The starting design was a helical minibinder of 64 residues, modelled against the Mrr domain-containing type IV restriction endonuclease of Paenibacillus sp. FSL A5-0031.

Target: MYDRAEKAALERIRLKKASGIEEIDVMNGLRFEELLQSLFVKLGYLVQRTPASGDQGLDLILKRDGIKIGVQAKRYQPDQNVGNSAVQEVISGRLYYDCDEGWVVTNCMFTDPAKALAKKADIKLIDRTQLIKLLAKDDIS

Starting design: SIADEFRIVSEELVRRGLITQEQLFEYFKDVVTEAALRGDREALRRIKKTYKIQLDKLERQERQ

Here is the predicted structure of the unmutated complex.
Amino acid sequence: MYDRAEKAALERIRLKKASGIEEIDVMNGLRFEELLQSLFVKLGYLVQRTPASGDQGLDLILKRDGIKIGVQAKRYQPDQNVGNSAVQEVISGRLYYDCDEGWVVTNCMFTDPAKALAKKADIKLIDRTQLIKLLAKDDIS
Amino acid sequence: SIADEFRIVSEELVRRGLITQEQLFEYFKDVVTEAALRGDREALRRIKKTYKIQLDKLERQERQ
């Protein structure tokens, strides 16, 4: 029992260090968008940033294998949750920019209403736990 | 319909200078979300067309 708990704790520590998530927690939103752009380029996407206005609901446009993905990036204090408004922004941005998919990516967790809306509208949510794993995999290589 | 209402109301608000770009986006976001949850693809197409036209008008007004 304690052996499993020790292994899980050590792996969590390793993933956090490899991910750089604590540095993300203190960066501004524009730097977060730049970091995500670099991450997705390394993952094999063509990446474009939308205009700084951001008023049409997307921060990044990803393309791979003929699929266009709209991404909204939300960088908040780690104890905050991302709510419905971010999901609604991506629903709208997906339509405006003619994307096949819409994603919200955050260093935080999502509220239950945000998860429910995203499920109904087919919006992908990448929360803190998933972001750590993506960043750690990229760093390990 | 929701697309007709969005068109008529947004056209009037933009014509009278009563709505900002940010407020127009908030209105667009609300009607898109409703139409999307209904699965109404024709309404979505019309809402997007209206939004692009009215946004362009607002951008021209704010440059002046």

The binder's second helix lay along the target helix running through Ser85, Gln88, Ile91, Ser92 and Leu95, and reached Leu117 and Lys120. Its third helix met the target's Leu95, Tyr96 and loop residues Gln56 and Asp98. Every structure and effect on binding here was computed, not measured. Each variant was built on and compared with the best design so far, the template. Swapped residues always belong to the binder, and the partners they touch to the target.

F28Q replaced a phenylalanine resting against Ser92 and Leu95. The predicted outcome was a large loss of binding. The variant could not be placed reliably on the target, probably because a polar amide is a poor substitute for a ring covering leucine.

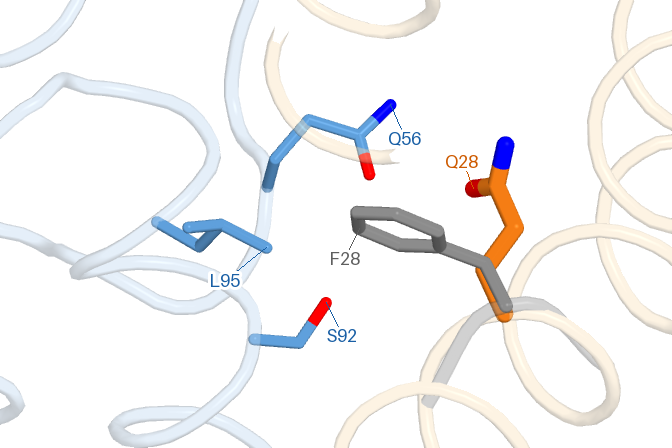
F28Q beside target Gln56, Ser92 and Leu95, with the old side chain gray, the new one orange and target residues blue. Only one of the repeated predictions is pictured each time, with dashes for its possible hydrogen bonds; a bond that most other predictions lack is treated as absent in the text.

T33W+A36L+K48S+L55T changed Thr33, against Gln88; Ala36, grazing Ile91; Lys48, which contacted Leu95 and Tyr96, hydrogen-bonded to the Leu95 backbone and paired with Asp98; and Leu55, grazing Gln56 and Tyr96. The complex was predicted to form far less readily, and its arrangement was uncertain. Crowding by the larger side chains or the loss of lysine's charge could each be responsible.

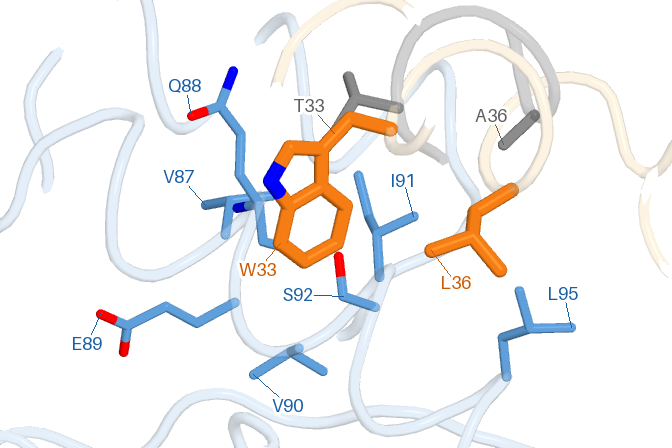
T33W and A36L laid onto the template's pose, near target Gln88 and Ile91.

K29I+L37E altered Lys29, which hydrogen-bonded to Ser85 and lay across Gln88 and Glu89, and Leu37, which met Leu117 and Lys120. The pair was expected to weaken the complex greatly. No dependable binding mode emerged. Isoleucine cannot make lysine's hydrogen bond and glutamate suits a leucine neighbour poorly, so either may have hurt.

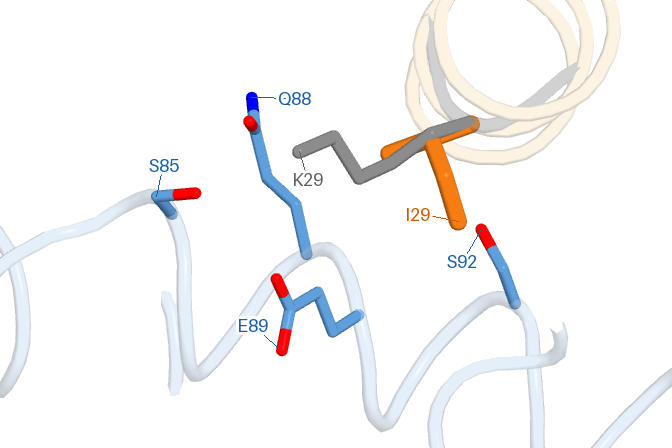
K29I laid onto the template's pose, near target Ser85, Gln88 and Glu89.

F25L+L55V shrank Phe25, which covered Asp55, Gln56 and Ser92, and the lightly engaged Leu55. Taken together, the swaps appeared to disfavor binding strongly in the prediction. The binder found no clear position, perhaps because smaller side chains left the target's loop poorly covered.

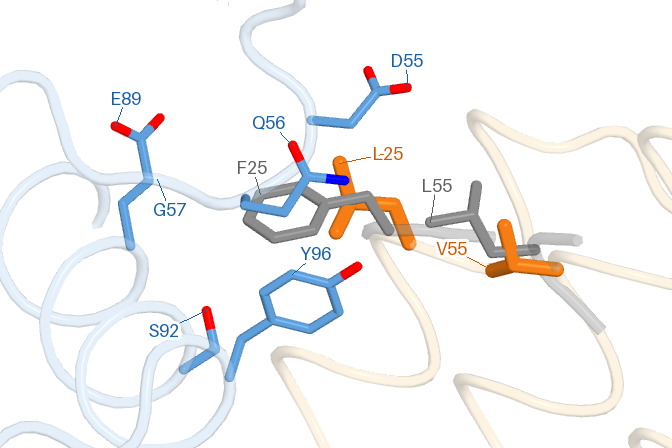
F25L and L55V near target Asp55, Gln56, Ser92 and Tyr96.

K29L+T33V+A36I+Y51M changed the residues facing Ser85, Gln88 and Ile91, along with Tyr51, which hydrogen-bonded to Gln56 and leaned on Tyr96. The computed outcome was a large loss of binding, with the docking unresolved. The new side chains were all nonpolar, so forfeited hydrogen bonds are a plausible cause.

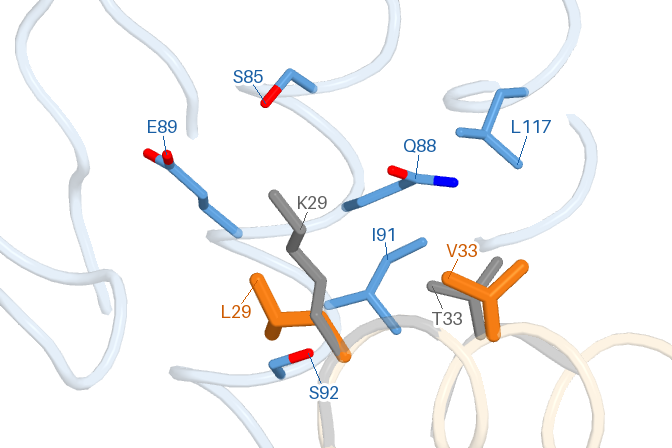
K29L and T33V laid onto the template's pose, near target Ser85, Gln88 and Glu89.

F28M+K29H replaced the ring over Leu95 and the lysine bonded to Ser85. The complex was modelled as forming far less readily, in no trustworthy orientation. Methionine lacks the flat ring, and histidine lacks lysine's reach and dependable charge; either could matter.

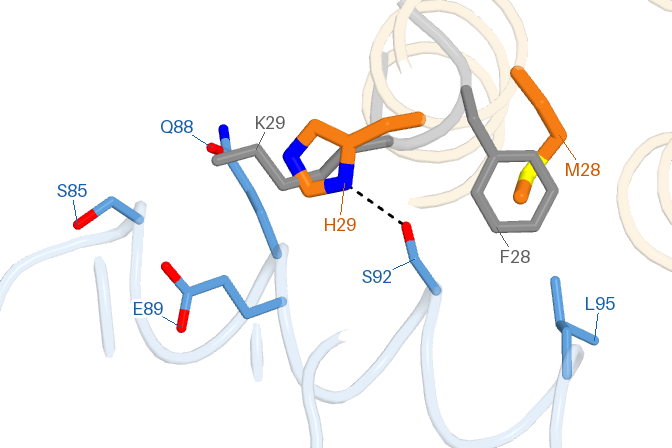
F28M and K29H near target Ser85, Glu89, Ser92 and Leu95.

E59R reversed the charge of a third-helix residue with no steady target contact. It was expected to strengthen the complex, and became the template. Arg59 only brushed Gly54 and Gln56, but a positive charge probably suited a loop that also carries the target's Asp55.

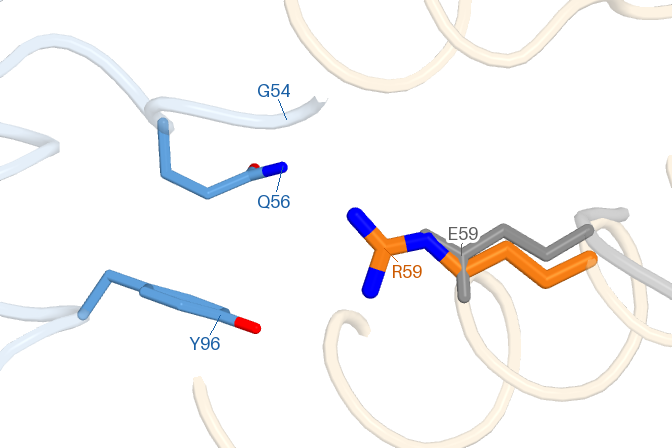
E59R near target Gly54, Gln56 and Tyr96.

Q23E+R41K changed residues in the second and third helices, neither in steady contact with the target. The pair appeared to favor binding in the prediction and was carried forward. Both stayed out of contact, but binder Arg59 now formed a salt bridge with target Asp55, suggesting an indirect benefit.

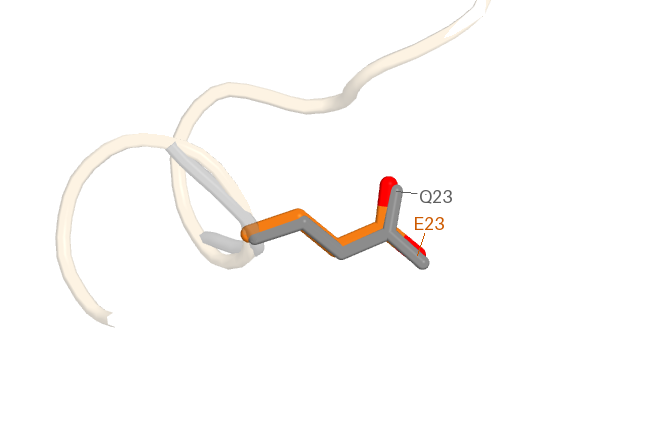
Q23E, with no target residue close enough to draw.

V32A trimmed a valine nestled against Ile91 and Leu95. The predicted outcome was a large loss of binding. The binder no longer docked convincingly, probably because alanine left a gap in the hydrophobic centre of the interface.

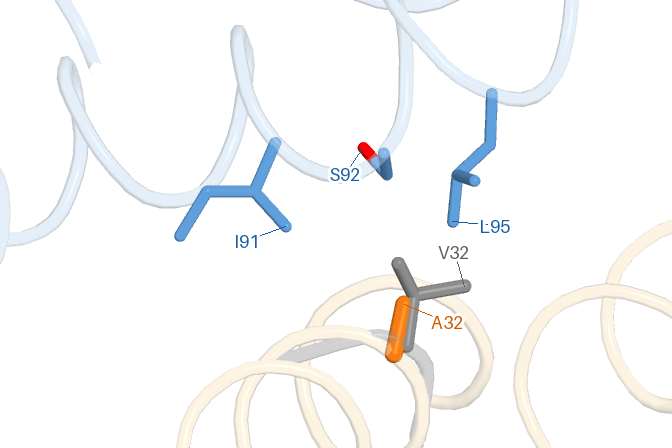
V32A near target Ile91, Ser92 and Leu95.

L37A+K52I changed the leucine against Leu117 and Lys120 and a lysine lying on Tyr96. The complex was predicted to form far less readily. Ile52 still met Tyr96, but Ala37 lost Leu117 and only skimmed Lys120, and binder Arg59 lost its salt bridge. Reduced packing at position 37 is a likely contributor, though it was not tested alone.

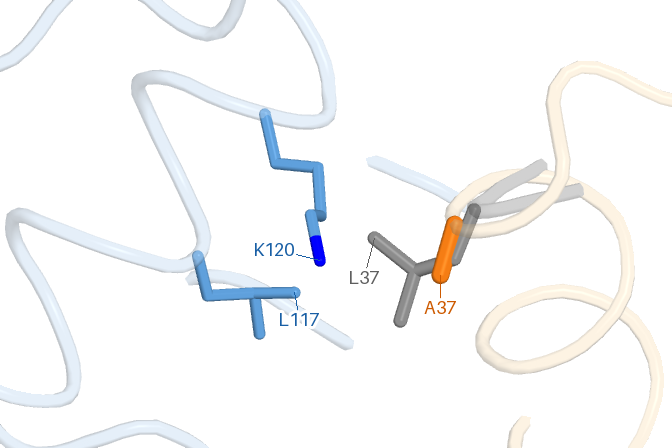
L37A near target Leu117 and Lys120.

F28T+K29H+K48M+R59V removed the ring over Leu95, the hydrogen-bond donor to Ser85, and the salt-bridge partners of Asp98 and Asp55. The set was expected to weaken the complex greatly. The binder's placement was uncertain, and with packing and charge pairing both altered, no single swap could be blamed.

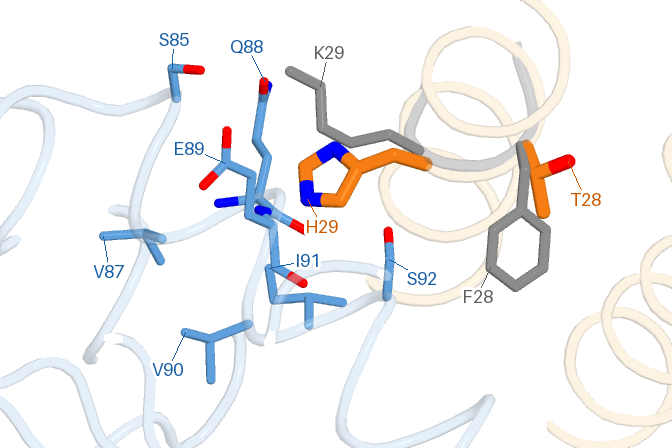
F28T and K29H laid onto the template's pose, near target Ser85, Gln88 and Ser92.

R7E+A36V changed a first-helix arginine without steady target contact and the alanine grazing Ile91. Together they appeared to favor binding in the model, and the variant became the template. Glu7 made no lasting contact, while Val36 settled against Ile91 and Ala121. Filling that hydrophobic space is the likelier explanation, although the charge reversal may have contributed.

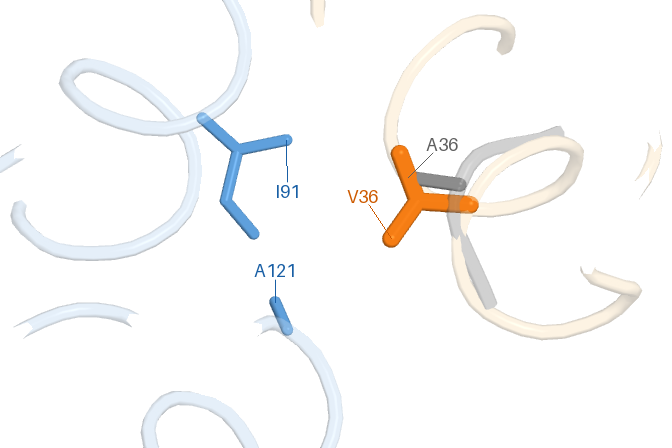
A36V near target Ile91 and Ala121.

E34V replaced a second-helix glutamate that had no steady partner on the target. The computed outcome was no real change in binding, so the template stayed. Val34 found no partner either. Binder Lys48 lost its hydrogen bond to the Leu95 backbone, suggesting that this bond mattered little.

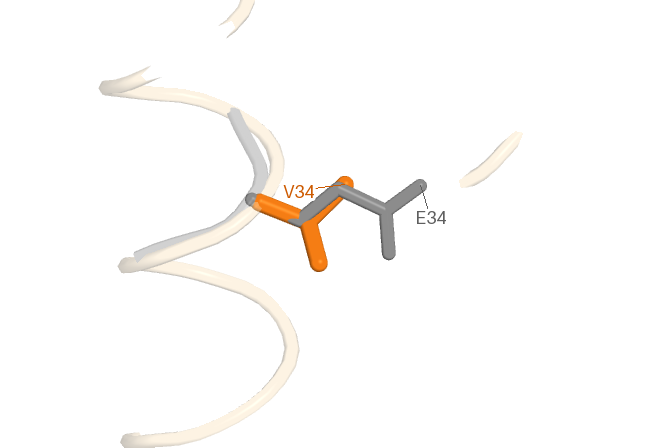
E34V, with no target residue close enough to draw.

V32A+L55N changed the valine against Ile91 and Leu95 and the leucine that by now rested on Tyr96. The complex was predicted to form far less readily. Both new residues made only glancing contacts, and binder Lys48 lost its backbone bond. A new salt bridge from binder Lys52 to target Asp98 evidently did not compensate. Given its earlier result, V32A alone could account for the loss.

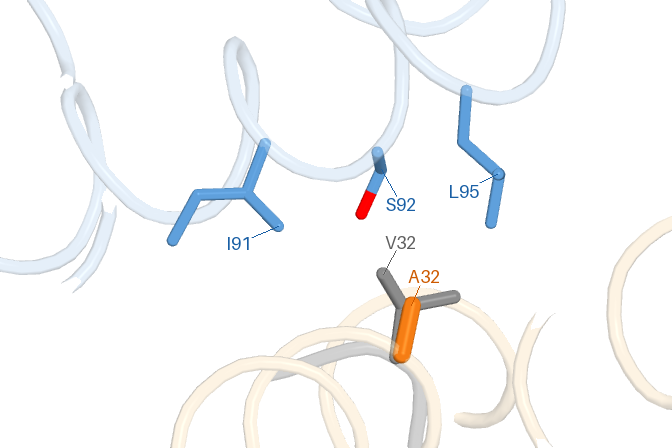
V32A near target Ile91, Ser92 and Leu95.

T33S+L55F altered the threonine against Gln88 and the leucine on Tyr96. The pair was expected to weaken the complex greatly. Both replacements touched their partners only lightly. Binder Phe25 gained target Gly57 and binder Lys29 paired with Glu89, but the binder's Val36 lost Ile91, Leu37 lost Leu117 and Lys48 lost its backbone bond. The binder seems to have shifted at the expense of its hydrophobic contacts.

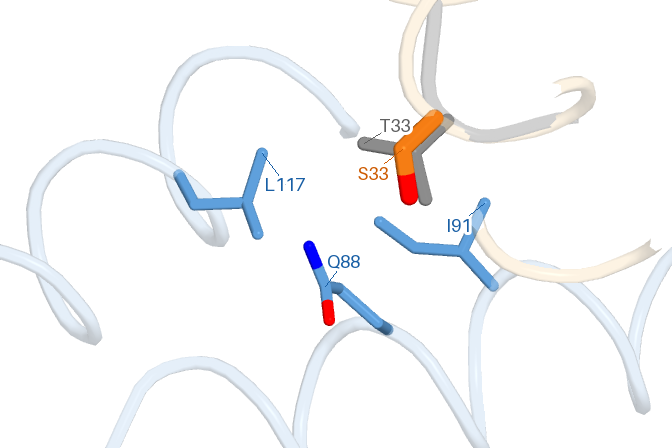
T33S near target Gln88, Ile91 and Leu117.

Q21I replaced a second-helix glutamine with no steady target contact. Taken on its own, it appeared to disfavor binding strongly in the prediction. Ile21 made no steady contact either, but binder Glu22 now sat close to target Asp55. Repulsion between those acids may have contributed, though it hardly explains so large an effect with certainty.

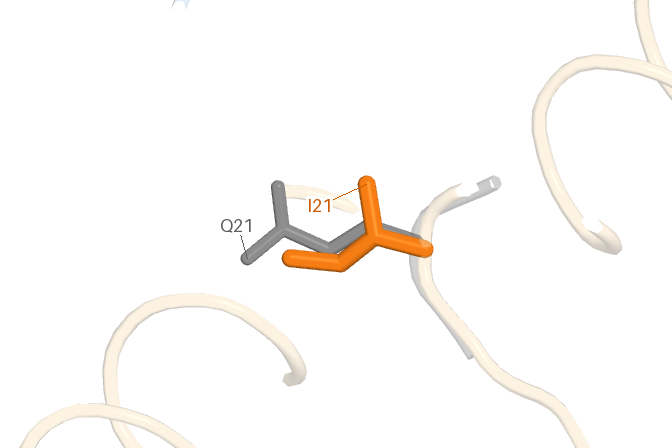
Q21I, with no target residue close enough to draw.

D30N+E34V+Q54E+E62A changed residues in the second and third helices, all without steady target contact. The predicted outcome was a gain in binding, and the variant became the template. Asn30 brushed Gln88, the others stayed clear, and binder Lys48 lost its backbone bond. The contacts do not explain the gain, though reduced negative charge might have helped near the target's acidic residues.

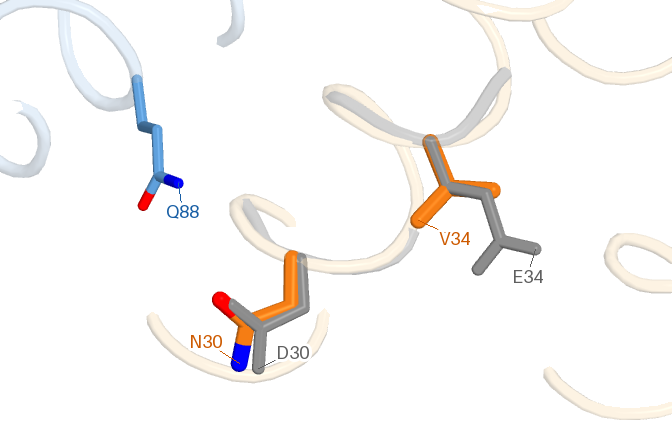
D30N and E34V, with target Gln88.

F28I+K48H replaced the ring on Ser92 and Leu95 and the lysine that lay on Leu95 and paired with Asp98. The complex was modelled as forming far less readily, with no reliable arrangement. Branched isoleucine may not reproduce the ring's fit, and histidine is a shorter, mostly neutral partner for aspartate.

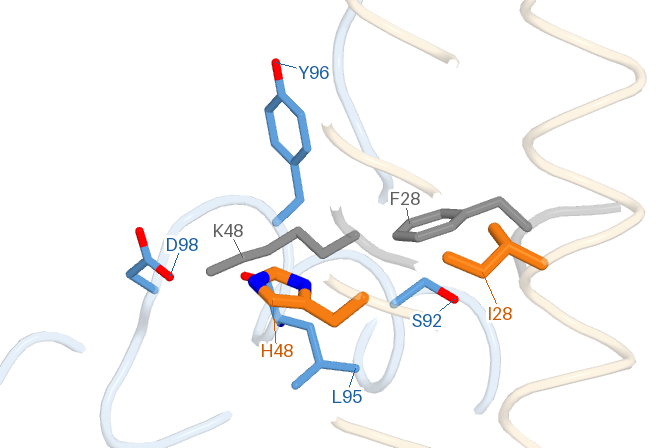
F28I and K48H near target Ser92, Leu95, Tyr96 and Asp98.

The best design overall carried R7E+Q23E+D30N+E34V+A36V+R41K+Q54E+E59R+E62A. It was predicted to bind far better than the start, with a confidently modelled interface, although binder Glu26 lay near the like-charged target Glu89.

Final design: SIADEFEIVSEELVRRGLITQEELFEYFKNVVTVAVLRGDKEALRRIKKTYKIELDKLRRQARQ

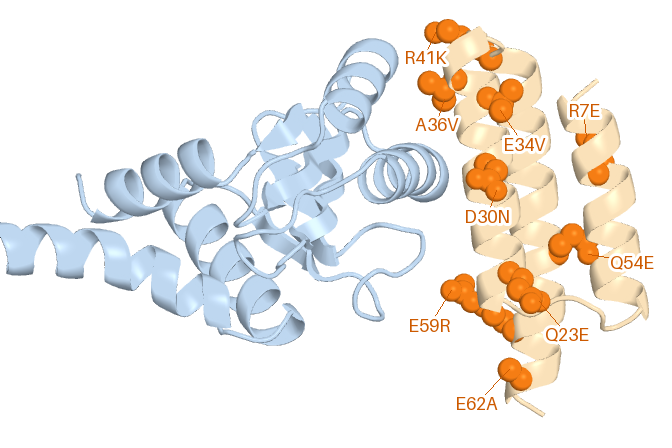
The final complex, with the target pale blue, the binder pale orange and side chains that differ from the start as orange spheres.

For this target, the predictions favor close hydrophobic packing over Ile91 and Leu95. The clearest evidence is for binder Phe28 and Val32, where single swaps were very costly. Val36 and Leu37 extend the patch to target Ala121 and Leu117, while binder Phe25, Tyr51 and Leu55 cover the region around target Gln56 and Tyr96.

Around that patch, the predictions favor hydrogen bonds from binder Lys29 to target Ser85 and from Tyr51 to Gln56, a threonine at 33 against Gln88, and positive side chains at 48 and 59 for Asp98 and Asp55. Apart from Arg59, these preferences rest on combined swaps and are less certain. The models argue against shrinking the central side chains or making them polar, against bringing acids near target Asp55, and against assuming that a position without contacts, such as binder Gln21, is free to change.